# An antibody Fv against a Streptomyces PRC-barrel domain protein

Target, a PRC-barrel domain containing protein from Streptomyces: MSTDEPATPWQPQIGETVRDTVGKRVGRVVDRTYGRYWLRPLGGGIEWDVPAADLLPVTAADLLSTAVAEANERSSNGAAT

Starting Fv, numbered sequentially along each chain: VH: QVQLVQSGAEVKKPGSSVKVSCKASGGTYRLNVFSWVRQAPGQGLEWMGWIDLTDGTTNYAQKFQGRVIITADESSNTAYMELNSLKSEDTAVYYCAKFVFRVRFYSGGVVVREEYIWGQGTMVTVSS VL: DIVLTQTPLSLPVSLGDQASISCRSSQSVDENNENYKIHWYLQKPGQSPKLLIYKVSNLASGVPDRFSGSGSGTDFTLKISRVEAEDLGVYFCSQQDYSDTITFGAGTKLELK

This is the structural model for those sequences.
Amino acid sequence: MSTDEPATPWQPQIGETVRDTVGKRVGRVVDRTYGRYWLRPLGGGIEWDVPAADLLPVTAADLLSTAVAEANERSSNGAAT
Amino acid sequence: QVQLVQSGAEVKKPGSSVKVSCKASGGTYRLNVFSWVRQAPGQGLEWMGWIDLTDGTTNYAQKFQGRVIITADESSNTAYMELNSLKSEDTAVYYCAKFVFRVRFYSGGVVVREEYIWGQGTMVTVSS
Amino acid sequence: DIVLTQTPLSLPVSLGDQASISCRSSQSVDENNENYKIHWYLQKPGQSPKLLIYKVSNLASGVPDRFSGSGSGTDFTLKISRVEAEDLGVYFCSQQDYSDTITFGAGTKLELK
């Protein structure tokens, strides 16, 4: 009968892949400190921090686009040069 | 490379207040948090609180709640710690520190990090 | 507040010895047991503390690889494989919990026999 209870608000979790809506990229959450989340690019590289307000859950399209971009970046940094 | 430079040593009487400053030289990324830690002579380290210079948010250790006021001037990248109602047991070296780990990427794949860093310390002596 | 208990409080060594310092927390410092914010500092006389190891096992920049850190749950260890004169001083562990509250261990003095 009580189907209107509010859902628990989504919060990023350590290990979760999330979307940085301002930086327009996805990353895996590796740390949370001082109200900010540290994200790691899925292909590795330099971590960056994002306020909680700028994070959203990922879509399948986000994951595919990011994986392709990071695979291309690894090829350029490693194999090509 | 960030350096934290603190104001000079102070001698205070019981019941008075002290205000210590800490200026960061060099820029930081968007997350700009300063912690204050004290060390009584021959004793361990005691965290007092931090301030985020970006929005003025503070977090105080429960022991110091109500006696410590941490403020900042973002434009000069300076944090301040004021401790009120001083007692002889407040005699200590007061450090500012940045306990924020940041990673920057520069050309050629070199990673430059802001290390966890400490100021030089400010001796505050409380005596009658 | 989370209490960090360091043992021993004093560790006399000869140069070239291995050294091992323990830091135990009164409760887990990480909700998921995956991201422990346990750090180690060395403080030499008259100096500010200097970071050696962050997040349990990561060497800070410029720290020689004779230093290592390990641990999980509530039990963390710093090891020095061969003590050198520059390693003498007081070692502190620290933690930063979920609420961004920070505490320190009481320190371990590494000193010559």

All structures and binding outcomes here are computed predictions, with no affinity measurements behind them.

## Loops of both chains

The heavy-chain p.Phe101Val + light-chain p.Asp100His variant was predicted to bind less tightly than its parent, the starting design. Both mutations lay in CDR3 loops, but neither design docked reliably, so contacts could not explain the loss.

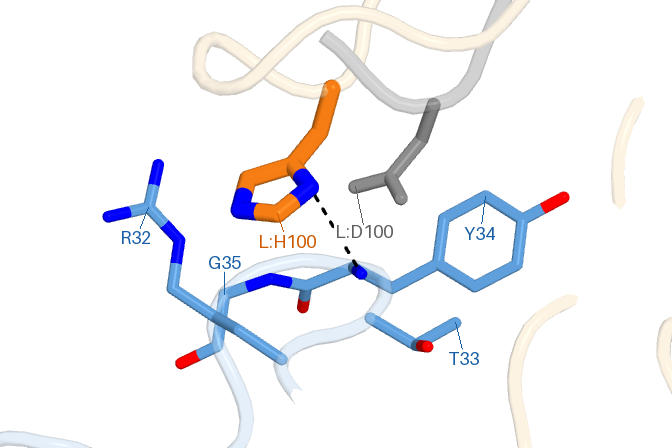
Light-chain p.Asp100His, old side chain gray and new orange, with target Arg32, Thr33, Tyr34 and Gly35 in blue. Each close-up shows one of several predicted models, with close polar atoms joined by dashes; a bond that most other predictions lack is treated as absent in the text.

Light-chain p.Asn32Ser + p.Ile102Trp versus the parent was a tie in predicted binding. A smaller CDR-L1 side chain and a bulkier one in CDR-L3 left the pose uncertain, and the parent was kept.

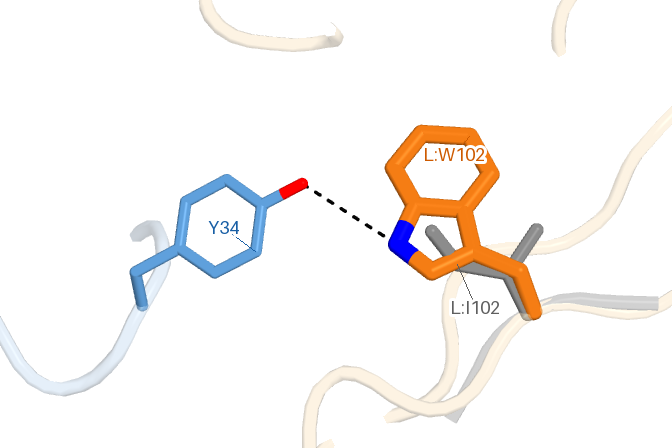
Light-chain p.Ile102Trp with target Tyr34, the parent overlaid on the new pose.

Heavy-chain p.Trp50Val + p.Val103Ile likely disfavored complex formation. CDR-H2 lost a broad aromatic ring and CDR-H3 gained a methylene, but without a dependable pose neither could be blamed.

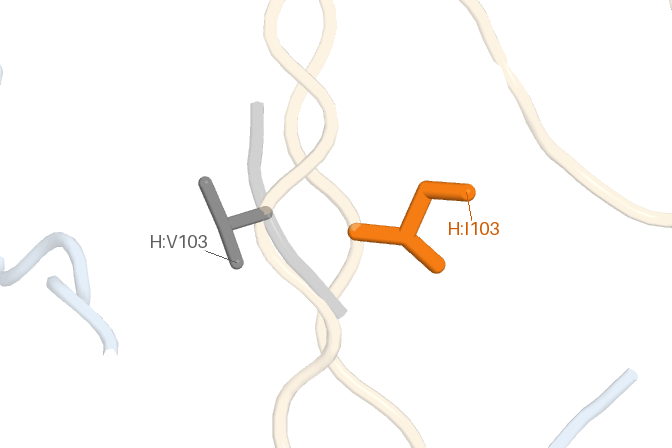
Heavy-chain p.Val103Ile, the parent overlaid on the new pose, with no target residue nearby.

Once light-chain p.Asn35Gly was introduced, the modelled interaction remained about as strong. Removing this CDR-L1 amide did not settle the docking, and the mutation was dropped.

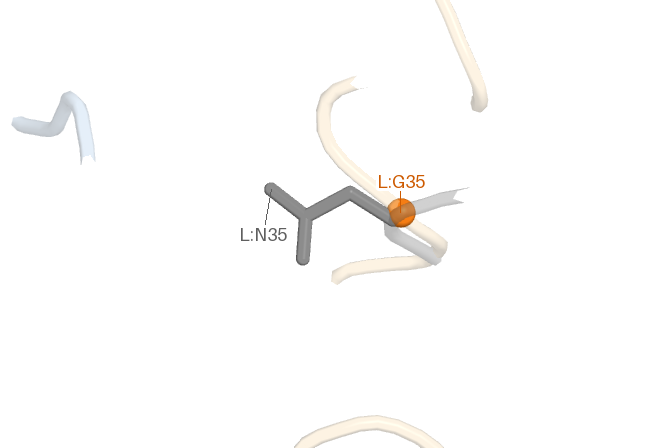
Light-chain p.Asn35Gly, the parent overlaid on the new pose, with no target residue nearby.

Taken alone, light-chain p.Tyr98Phe was expected to bind about as tightly as the parent. The CDR-L3 ring, now lacking its hydroxyl, only grazed target Arg32. The starting design remained the parent.

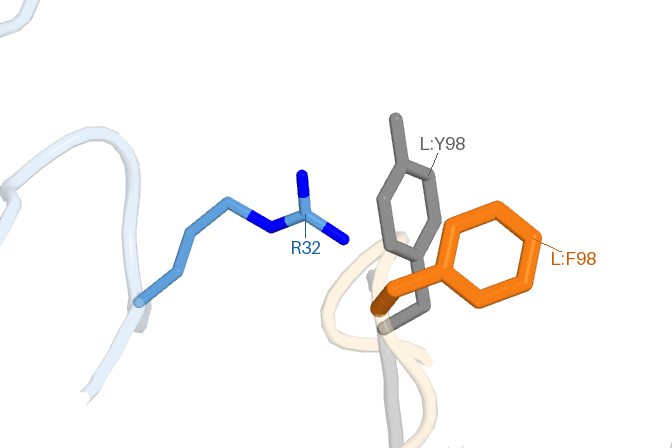
Light-chain p.Tyr98Phe with target Arg32.

Heavy-chain p.Glu114Tyr versus the parent gave the variant the advantage in predicted binding. Where no pose had been dependable, CDR-H3 Tyr114 now hydrogen-bonded to target Asp31. Replacing a carboxylate with a neutral donor plausibly suited that acidic neighbor. This variant became the parent.

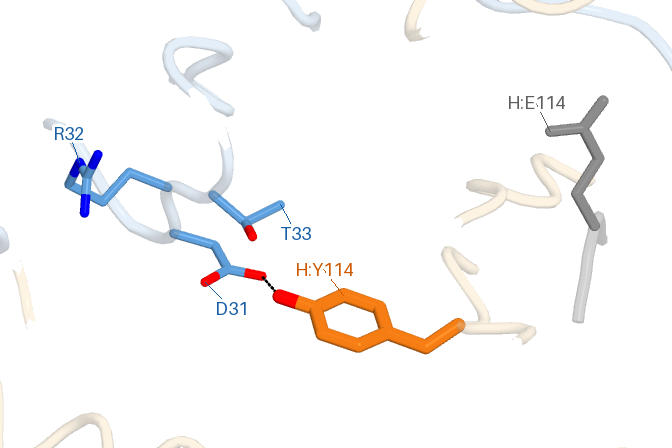
Heavy-chain p.Glu114Tyr with target Asp31, Arg32 and Thr33, the parent overlaid on the new pose.

## Around target Asp31 to Tyr34

Heavy-chain p.Tyr29Gly + p.Tyr116Arg likely disfavored complex formation strongly. In the parent, CDR-H3 Tyr116 hydrogen-bonded to target Tyr34, while CDR-H1 Tyr29 had no lasting contact. The variant no longer docked reliably. Losing the hydrogen bond or loosening CDR-H1 with glycine could each have contributed.

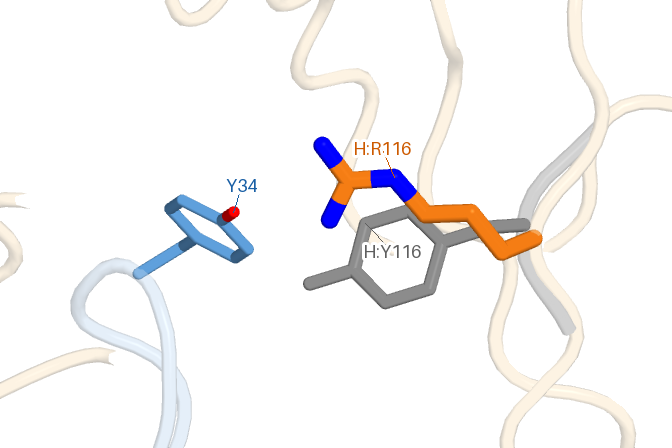
Heavy-chain p.Tyr116Arg with target Tyr34, the variant overlaid on the parent's pose.

Once heavy-chain p.Val103Asn + light-chain p.Lys37Asp was introduced, the modelled interaction weakened. Heavy-chain Val103 had made no consistent contact, but CDR-L1 Lys37 had formed a salt bridge with target Asp31, hydrogen-bonded to the Arg32 backbone and rested against Thr33. The pose became uncertain, possibly because aspartate repelled Asp31, though that mutation was not tested separately.

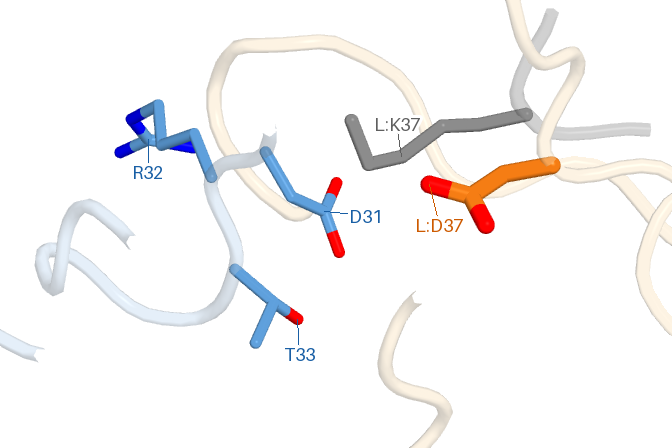
Light-chain p.Lys37Asp with target Asp31, Arg32 and Thr33.

On its own, light-chain p.Asp100Ile was predicted to bind far less tightly than the parent. CDR-L3 Asp100 had formed a salt bridge with target Arg32, lain against Tyr34 and hydrogen-bonded to its backbone. Isoleucine could supply neither polar interaction, which probably explained why no reliable pose remained.

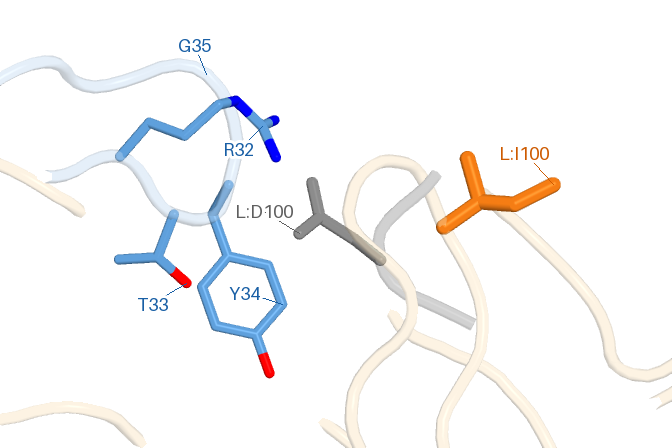
Light-chain p.Asp100Ile with target Arg32, Thr33, Tyr34 and Gly35, the variant overlaid on the parent's pose.

Light-chain p.Glu31Pro + p.Asn35Asp versus the parent left the predicted advantage with the parent. In CDR-L1, Glu31 had only brushed target Ile14 and Arg32, and proline made no lasting contact. Asn35 had touched target Ile14 and hydrogen-bonded to Asp31, whereas aspartate placed a negative charge beside Asp31. Repulsion was a plausible cause, though proline may also have mattered.

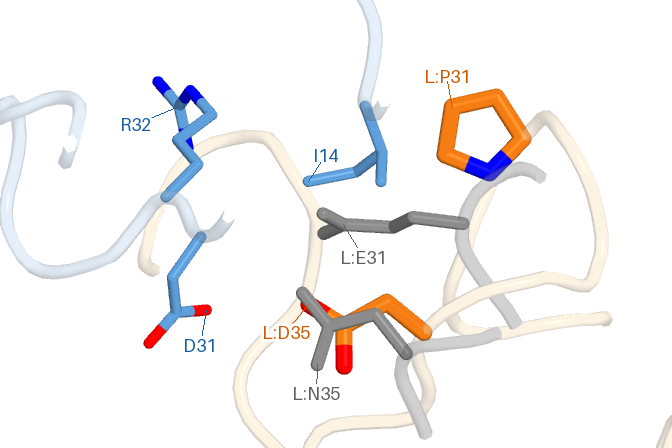
Light-chain p.Glu31Pro + p.Asn35Asp with target Ile14, Asp31 and Arg32.

## CDR-H3 and neighboring loops

Heavy-chain p.Thr28Pro + p.Phe101Arg likely favored complex formation by a wide margin, and the variant became the parent. CDR-H3 Phe101 had packed against target Thr33 and Trp38. Arginine kept the Trp38 contact and formed salt bridges with Asp31 and Glu47, combining a long packing surface with a complementary charge. CDR-H1 position 28 made no steady contact either way, but proline could have helped by stiffening the loop.

The pose also shifted. Heavy-chain Val103 now lay against target Glu47, their backbones hydrogen-bonded, while heavy-chain Arg30 traded its salt bridge with target Asp49 for packing. Heavy-chain Tyr114 lost its bond to target Asp31, and light-chain Asn35 left target Ile14.

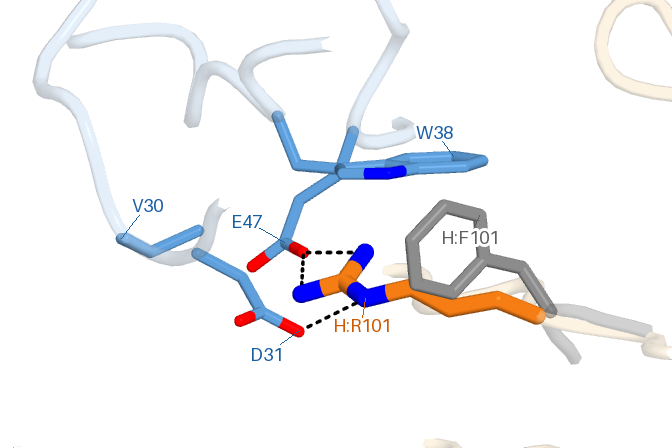
Heavy-chain p.Phe101Arg with target Val30, Asp31, Trp38 and Glu47, the parent overlaid on the new pose.

Once heavy-chain p.Arg104Glu + p.Tyr114Asn was introduced, the modelled interaction weakened sharply. Arg104 had packed against target Ile46 and Tyr114 had grazed Asp31; neither replacement held a contact. Heavy-chain Val103 and Phe105 also let go of target Glu47 and Arg40, respectively. Heavy-chain Arg30 regained its salt bridge with target Asp49, but this apparently could not offset the loosening of CDR-H3.

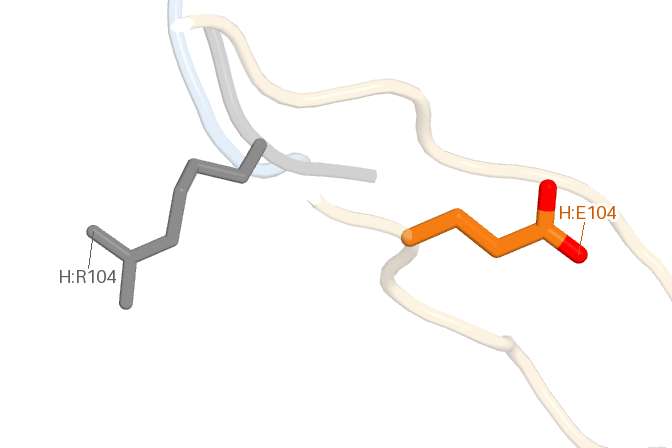
Heavy-chain p.Arg104Glu, the parent overlaid on the new pose, with no target residue nearby.

Taken alone, light-chain p.Lys37His was expected to bind more tightly than the parent, and it was carried forward. Histidine replaced lysine's salt bridge to target Asp31 with a hydrogen bond, kept the Thr33 contact and lost the bond to the Arg32 backbone. Light-chain Asn35 returned to target Ile14, and light-chain Gln96 gained a hydrogen bond to target Tyr34. Read alongside the earlier aspartate variant, this suggested that position 37 suited a donor but needed no full positive charge.

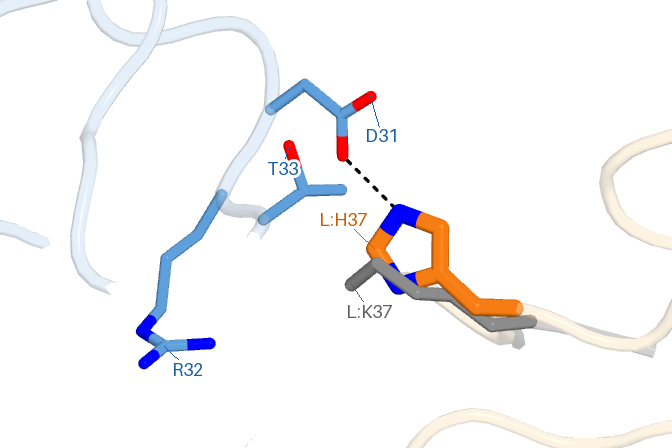
Light-chain p.Lys37His with target Asp31, Arg32 and Thr33.

## CDR-H2, CDR-H1 and CDR-L3

Heavy-chain p.Asp52Asn + p.Thr54Ile versus the parent went the parent's way in predicted binding. CDR-H2 Asp52 had formed a salt bridge with target Arg36; asparagine instead bonded to the Tyr34 backbone, and heavy-chain Asp55 took over the bridge. Ile54 skimmed target Arg36, where threonine had made no regular contact. Heavy-chain Arg30 lost its bond to the target Asp49 backbone and heavy-chain Leu31 left target Tyr34, suggesting that CDR-H1 was disturbed too.

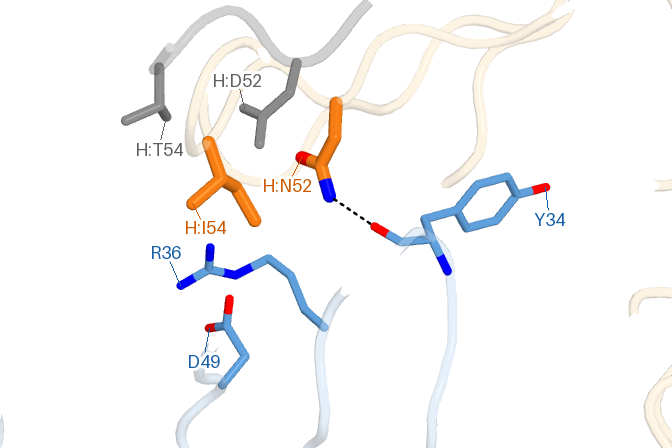
Heavy-chain p.Asp52Asn + p.Thr54Ile with target Tyr34, Arg36 and Asp49.

Heavy-chain p.Leu31Arg likely disfavored complex formation. CDR-H1 Leu31 had nestled against target Tyr34, Arg36 and Trp38. Arginine reached target Asp49 for a salt bridge, but gave up that packing and brought a positive charge near Arg36. Heavy-chain Val103 also lost hold of target Glu47. The site appeared to prefer a nonpolar side chain.

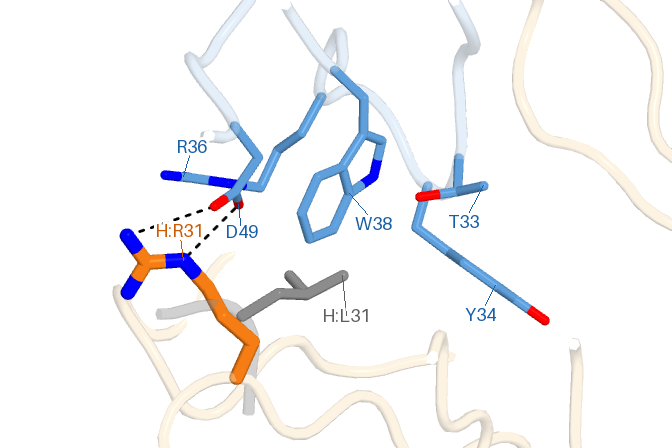
Heavy-chain p.Leu31Arg with target Thr33, Tyr34, Arg36, Trp38 and Asp49.

Once heavy-chain p.Thr54Ile was introduced by itself, the modelled interaction weakened greatly. Neither side chain touched the target consistently, so direct contacts did not explain the loss. Heavy-chain Arg30 and Val103 lost their bonds to the backbones of target Asp49 and Glu47, while light-chain Asn32 and Asn33 gained contacts with target Gln13 and Ile14. The effect may have been indirect, and it had been milder alongside heavy-chain p.Asp52Asn.

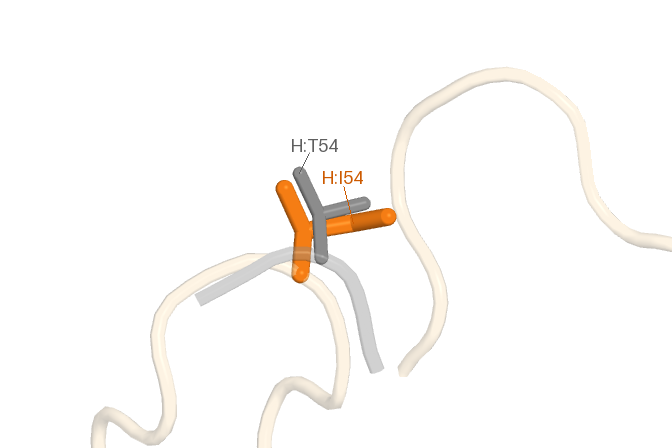
Heavy-chain p.Thr54Ile, with no target residue nearby.

The heavy-chain p.Thr54Ile + light-chain p.Tyr98Phe variant was predicted to bind far less tightly than the parent. Light-chain Phe98 kept tyrosine's backbone hydrogen bond to target Arg32 and added packing against Gln11 and Arg32. Heavy-chain Ile54 again made no lasting contact, while heavy-chain Val103 and Arg104 lost target Glu47 and Ile46. Since p.Thr54Ile alone had caused a large drop, it was the likelier cause.

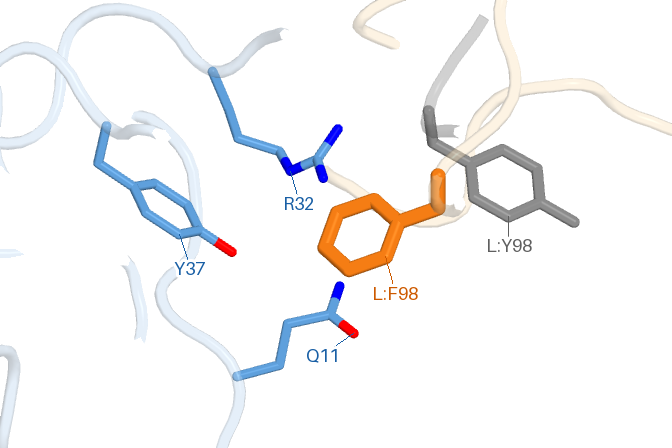
Light-chain p.Tyr98Phe with target Gln11, Arg32 and Tyr37.

## The whole interface

The best design carried heavy-chain p.Thr28Pro + p.Phe101Arg + p.Glu114Tyr and light-chain p.Lys37His. It was predicted to bind far better than the start, with moderate confidence in the modelled interface.

Final Fv: VH: QVQLVQSGAEVKKPGSSVKVSCKASGGPYRLNVFSWVRQAPGQGLEWMGWIDLTDGTTNYAQKFQGRVIITADESSNTAYMELNSLKSEDTAVYYCAKFVRRVRFYSGGVVVRYEYIWGQGTMVTVSS VL: DIVLTQTPLSLPVSLGDQASISCRSSQSVDENNENYHIHWYLQKPGQSPKLLIYKVSNLASGVPDRFSGSGSGTDFTLKISRVEAEDLGVYFCSQQDYSDTITFGAGTKLELK

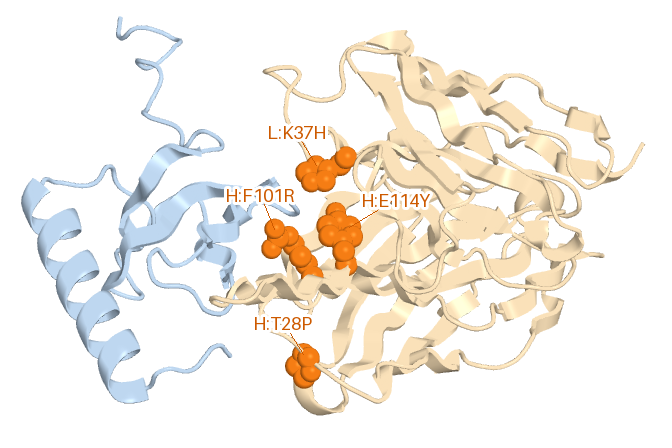
The final complex, target pale blue and binder pale orange, with mutated side chains as orange spheres.

The predictions favored cations and hydrogen-bond donors around target Asp31: heavy-chain Arg101, which also reached target Glu47, and light-chain Asn35, His37 and Lys55. They favored acids opposite the target's arginines, with light-chain Asp100 facing Arg32 and heavy-chain Asp52 facing Arg36.

Target Tyr34 was best served by nonpolar packing from heavy-chain Leu31, Val33, Trp50 and Phe99, plus hydrogen bonds from heavy-chain Tyr116 and light-chain Gln96. Heavy-chain residues 102 to 105 lay along target Gly45 to Glu47, held partly by backbone hydrogen bonds, and heavy-chain Arg30 paired with target Asp49.

The predictions argued against acids near target Asp31, a hydrophobic replacement for light-chain Asp100, arginine at heavy-chain 31 and isoleucine at heavy-chain 54. New contacts elsewhere did not rescue variants that loosened CDR-H3 from target Glu47.